The target was the putative regulatory protein DBX63_05955 from the Terrabacteria group.

Target sequence: MAVRLVNVGFGNVVAASRIIAIVAPDSAPAKRVVQEARERSRLIDASHGRRTRAVVVMDSMHVVLSALQPETLAGRVAAETD

Starting nanobody, numbered sequentially along the chain: EVQLVESGGGTVQPGGSLRLSCEVSGTISGIIVMGWDRQAPGKQRELVATINSDGFINYADSVKGRFAISRDKDKNTVYLEMNNLKPEDTAVYYCDVFRPTYSPRVFVKSWGQGTQVTVSS

Here is the predicted structure of the unmutated complex.
Amino acid sequence: MAVRLVNVGFGNVVAASRIIAIVAPDSAPAKRVVQEARERSRLIDASHGRRTRAVVVMDSMHVVLSALQPETLAGRVAAETD
Amino acid sequence: EVQLVESGGGTVQPGGSLRLSCEVSGTISGIIVMGWDRQAPGKQRELVATINSDGFINYADSVKGRFAISRDKDKNTVYLEMNNLKPEDTAVYYCDVFRPTYSPRVFVKSWGQGTQVTVSS
Repeated sequence: MAVRLVNVGFGNVVAASRIIAIVAPDSAPAKRVVQEARERSRLIDASHGRRTRAVVVMDSMHVVLSALQPETLAGRVAAETD
Repeated sequence: EVQLVESGGGTVQPGGSLRLSCEVSGTISGIIVMGWDRQAPGKQRELVATINSDGFINYADSVKGRFAISRDKDKNTVYLEMNNLKPEDTAVYYCDVFRPTYSPRVFVKSWGQGTQVTVSS
């Protein structure tokens, strides 16, 4: 089980291999995905009260809200752990 | 859009070897991670191996020492050399990439159609 973890802010981590999309929160599709996840109790808020800047969609259909920008998260997917 | 085409699957006996190839075409700039997943009948899809744009490689524990991932940056092709194959390696193998889309700030994972690997005595 080779699990690489991506820090999505404030020490919260997700498995890099399980991320299927990273999107900005502003679009209607992103808002719909967030609403559906909330309704199904699959929404994980990792923004800690800060403004959400990225919506991370997992292959389990869990959705993670992050205060990090999509580009920052994508860079961490590419990078290995320190 | 990108297209991923896997090849190299087949049927081999235990202990055998196969080399899978995946050609990635279309809008291919900015690929961040390439890799292989597999799905056996009745099981969830699992990670097999990844290689990032800097050449860092990661393997599932079940394949370490037996499988080798590599890529040809000039052709955007990723390979999986599979040695000492076991019946439990029987699965459909999917090539995948994680990349930016045409829309800025949108990053997605894409998969090919898969290639069947069968290890049977």

All structures and binding effects described here were computed, not measured in a laboratory.

The first variant carried V33F in the binder's CDR1, where Val33 had rested against the target's Val77. Predicted binding was sharply reduced. The variant could not be placed reliably on the target, perhaps because a phenyl ring was too bulky so close to that helix.

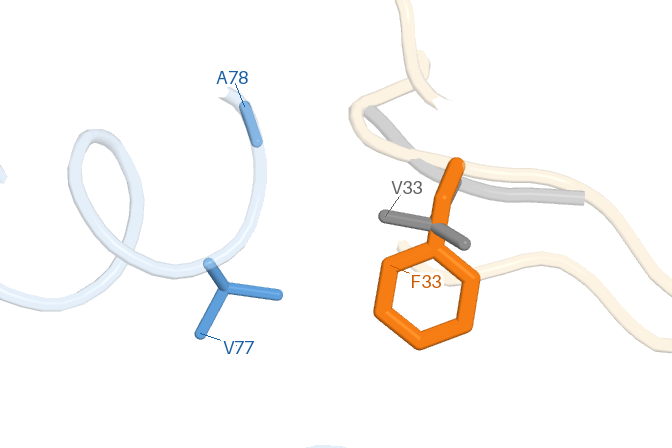
V33F near target Val77 and Ala78, with the old side chain gray, the new one orange and target residues blue. Each close-up shows one of several predicted models, with close polar atoms joined by dashes; the description keeps to bonds found in a majority of the models.

F98L and R105T came together in CDR3. Phe98 had lain against the target's Ile19, Ile22, Ala74 and Val77, and Arg105 against its Ala24, Pro70 and Glu71. The pair was predicted to be very harmful. No dependable binding arrangement emerged, and either shortened side chain could have been responsible.

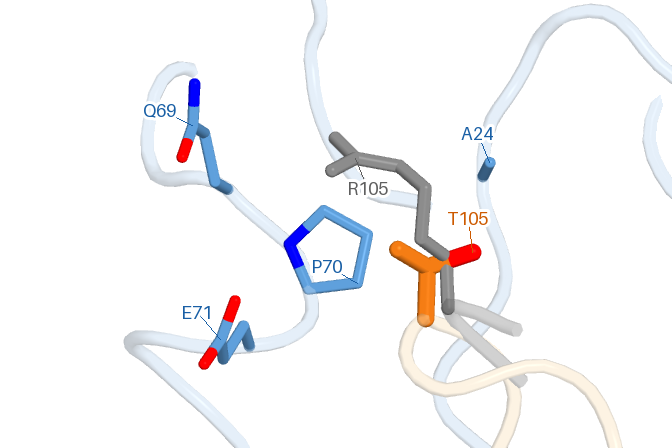
R105T beside target Ala24, Gln69, Pro70 and Glu71.

Next, Y59E in CDR2 accompanied F107I in CDR3. Tyr59 had no consistent contact, whereas Phe107 formed a backbone hydrogen bond with target Ile22 and touched Ile22, Pro70, Glu71 and Ala74. The result was a large predicted loss. The binder's position became uncertain; removing the well-packed ring was a plausible cause, though the new negative charge may also have mattered.

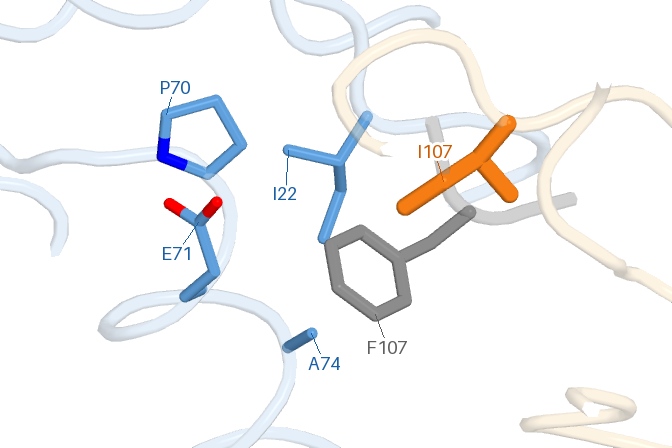
F107I among target Ile22, Pro70, Glu71 and Ala74.

F98L was then tried alone, replacing the ring that covered the target's Ile19, Ile22, Ala74 and Val77. It was predicted to be strongly deleterious, leaving no credible model of the complex. Leucine is also hydrophobic, so this patch probably needed the size and flat shape of phenylalanine.

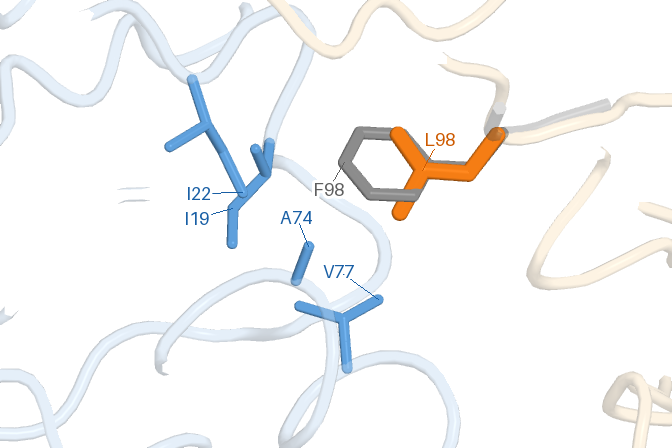
F98L facing target Ile19, Ile22, Ala74 and Val77.

D54R changed a CDR2 aspartate that had no lasting contact with the target. Predicted binding improved greatly, and this variant replaced the starting design as the running best. Arg54 formed a salt bridge with target Glu80, and the binder's Val33 gained contact with target Ala78. A long, positive side chain likely suited this acidic loop better than a short, negative one.

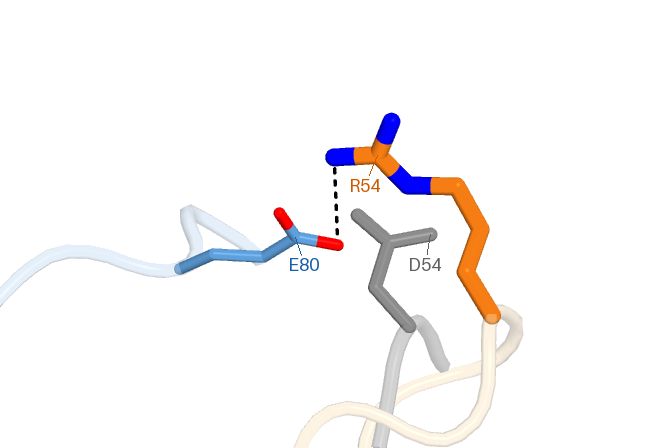
D54R with target Glu80.

K109R altered a CDR3 lysine that hydrogen-bonded to the backbone of target Ser17 and met target Ile20 through both packing and a backbone hydrogen bond. The edit was predicted to be beneficial and joined D54R in the running best. Arg109 kept the Ile20 interactions, leaned on Ser17 and hydrogen-bonded to the target backbone at Ala16 and Ile19. Its broad guanidinium group probably bridged backbone oxygens more readily than lysine's amine.

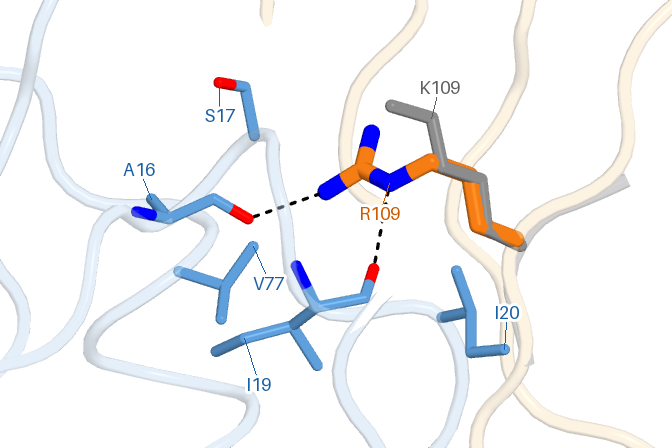
K109R near target Ala16, Ser17, Ile19 and Ile20.

Y102G removed a CDR3 ring that did not regularly touch the target. Predicted binding was essentially unchanged, and the running best kept its tyrosine. Glycine made no steady contact either, suggesting that this side chain contributed little to the interface.

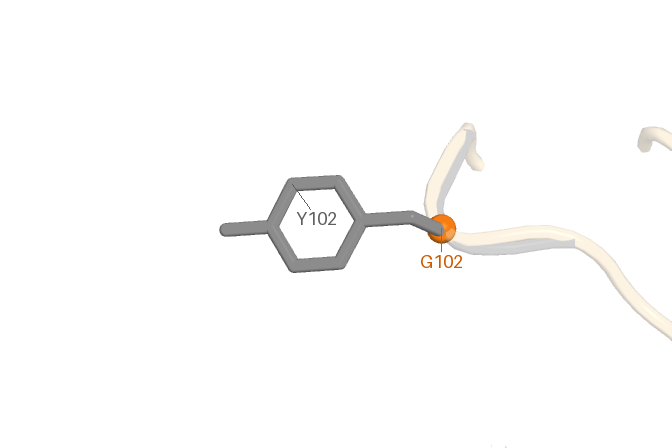
Y102G, with no target residue close enough to be drawn.

I32L in CDR1 was combined with Y59L in CDR2. Ile32 had packed against target Ala78, while Tyr59 by now grazed target Met1 and Ala2. This variant was expected to be a stronger binder, so both edits entered the running best. Leu32 only brushed the target's Ala74 and Ala78, and Leu59 its Met1. These faint contacts did not explain the gain, and neither edit could be credited separately.

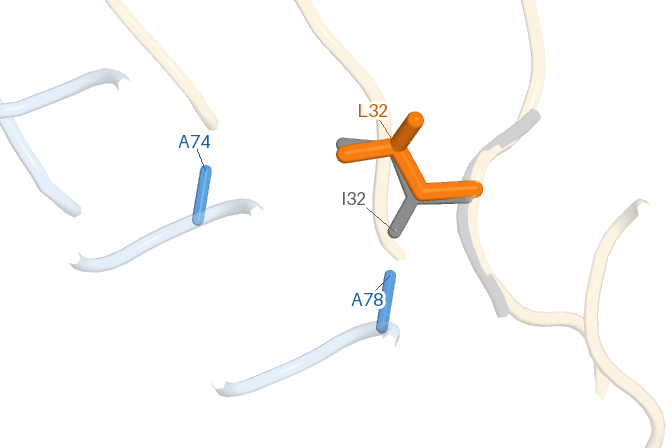
I32L beside target Ala74 and Ala78.

Another variant paired R54M with F98V. In the running best, Arg54 lay against target Glu80, and Phe98 against target Ile22, Ala74 and Val77. Predicted binding fell steeply, with no reliable placement of the binder. Losing the charge and shrinking the ring could each have contributed.

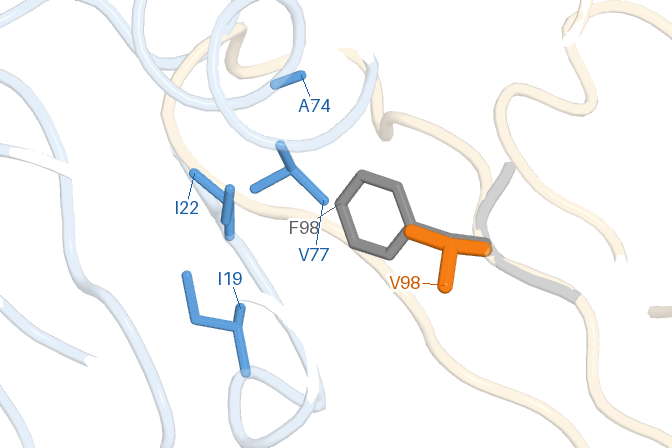
F98V laid onto the earlier design's pose, near target Ile19, Ile22, Ala74 and Val77.

N52Y replaced the CDR2 asparagine that hydrogen-bonded to the backbone of target Ala78. It was predicted to be harmful. Tyr52 hydrogen-bonded to target Arg4 and packed against Arg4 and Ala78, while the binder's Leu32 settled onto Ala78. These additions apparently did not compensate for the lost backbone hydrogen bond, a reminder that more contact need not mean a better fit.

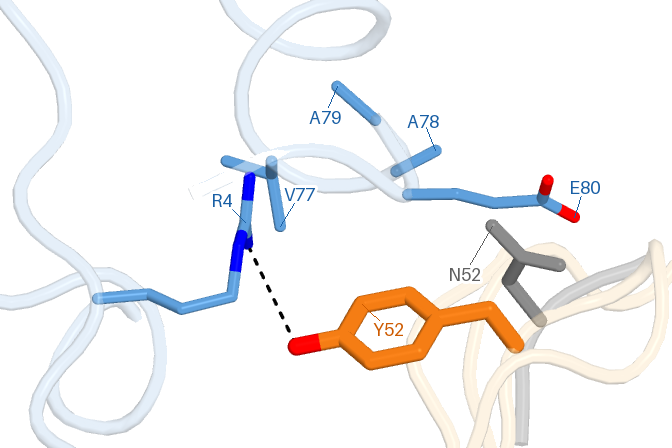
N52Y near target Arg4, Ala78 and Glu80.

With V106Y, the edit fell on a CDR3 valine that sat against target Val23. The variant was expected to be a much weaker binder and had no well-defined position on the target. Tyrosine may have been too large here, disturbing the neighboring contacts of the binder's Arg105 and Phe107.

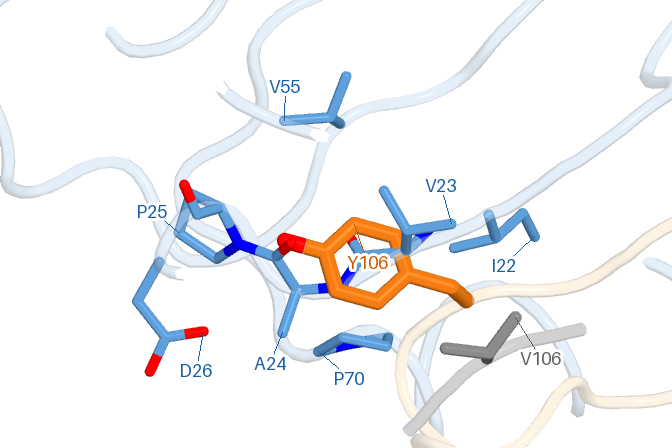
V106Y laid onto the earlier design's pose, near target Ile22, Val23, Ala24 and Pro25.

F56L in CDR2 was tested with F98Y. Phe56 at this stage only skimmed target Asp82, while Phe98 still covered target Ile22, Ala74 and Val77. A large predicted loss followed, and the complex could not be modelled with confidence. The hydrophobic patch may have had no room or partner for a hydroxyl, but F56L could not be ruled out.

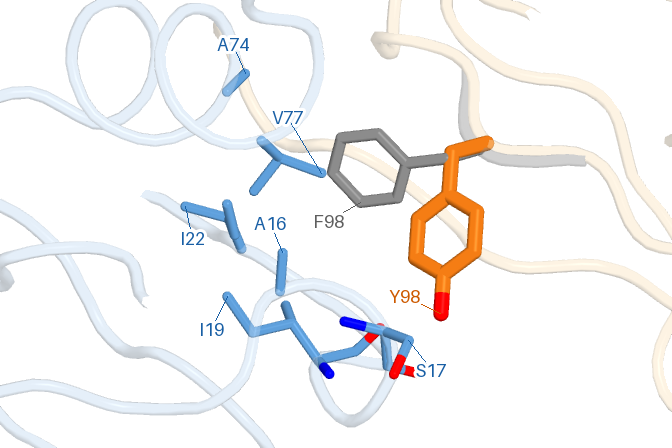
F98Y laid onto the earlier design's pose, near target Ile19, Ile22, Ala74 and Val77.

N52L and V106Y together changed the binder's hydrogen bond partner for target Ala78 and its contact with target Val23. Predicted binding was greatly reduced, again without a trustworthy arrangement. Leucine's side chain cannot hydrogen-bond, but V106Y alone had already done comparable damage, so the effect of N52L remained unknown.

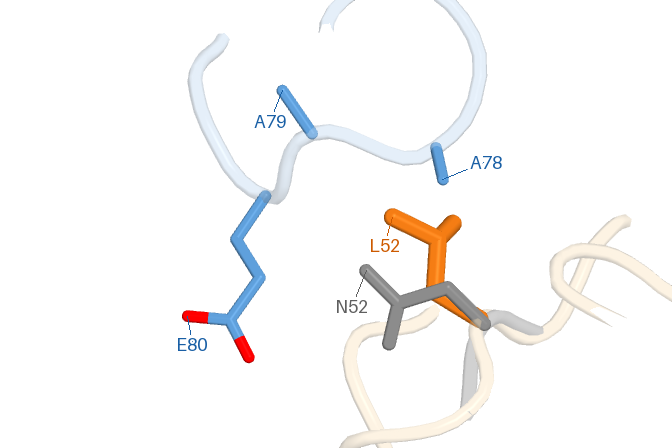
N52L laid onto the earlier design's pose, near target Ala78, Ala79 and Glu80.

R54G removed the binder side chain that reached target Glu80. This was predicted to be highly deleterious. Gly54 held no steady contact, and the binder shifted on the target. Together with the earlier gain from D54R, this suggested that arginine helped anchor CDR2, although glycine's flexibility could also have played a part.

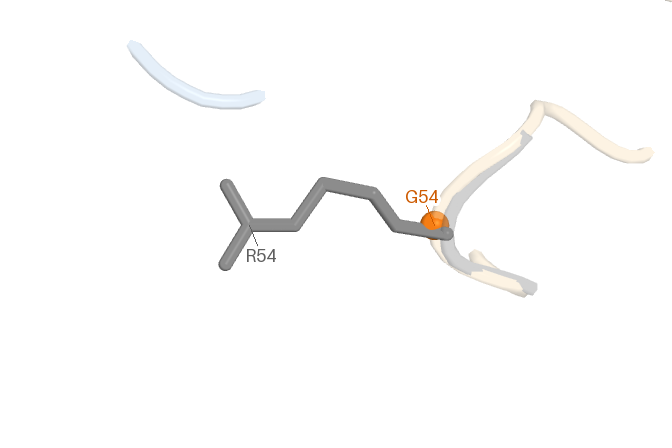
R54G with the old binder laid onto the new pose and no target residue close enough to be drawn.

F98I put a branched side chain in place of the binder ring lying on target Ile22, Ala74 and Val77. The predicted loss was large, and no convincing complex was obtained. As with leucine, hydrophobicity without the ring seemed insufficient.

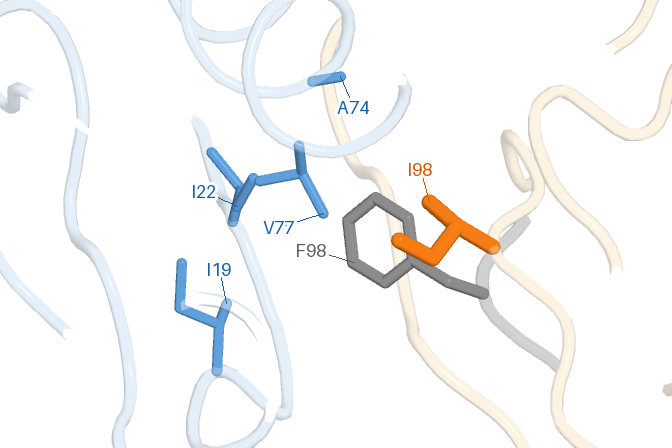
F98I facing target Ile19, Ile22, Ala74 and Val77.

R105M changed a binder arginine that packed against target Ala24, Pro70 and Glu71. In the running best it also made a backbone hydrogen bond with Ala24, a hydrogen bond to target Gln69 and a salt bridge with Glu71. Predicted binding dropped severely. The binder moved, leaving Met105 in only glancing contact with target Ile22 and Val23. Methionine offered length but no charge or side-chain hydrogen bond donor, which this polar spot probably required.

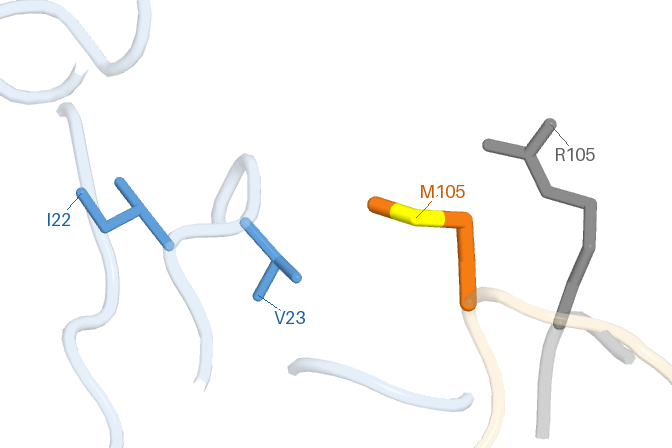
R105M with the old binder laid onto the new pose, near target Ile22 and Val23.

The best design overall carried I32L, D54R, Y59L and K109R. It had a confidently modelled interface and was expected to be a much stronger binder than the start.

Final sequence: EVQLVESGGGTVQPGGSLRLSCEVSGTISGILVMGWDRQAPGKQRELVATINSRGFINLADSVKGRFAISRDKDKNTVYLEMNNLKPEDTAVYYCDVFRPTYSPRVFVRSWGQGTQVTVSS

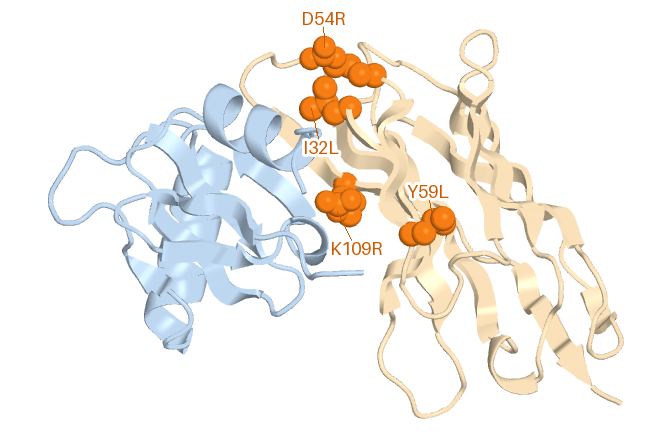
The final complex, with the target pale blue, the binder pale orange and the side chains that differ from the start as orange spheres.

The predictions favored a binder whose CDR3 paired its backbone with the target at Ile20, Ile22 and Ala24 and covered the adjacent hydrophobic surface. Phenylalanine was preferred at binder position 98, over target Ile22, Ala74 and Val77. Phe107 packed alongside it, though it was never edited alone. Arginine was favored at binder positions 54, 105 and 109, facing target Glu80, Gln69 and Glu71, and the backbone at Ala16 and Ile19, respectively. Compact valines suited binder positions 33 and 106, and Asn52 supplied a hydrogen bond to the target backbone at Ala78. The binder's two new leucines were supported only as a pair, and its Tyr102 appeared dispensable.

On the binder, the predictions argued against aromatic bulk at positions 33, 52 and 106, aliphatic replacements for Phe98, and giving up the arginine at 54 or 105.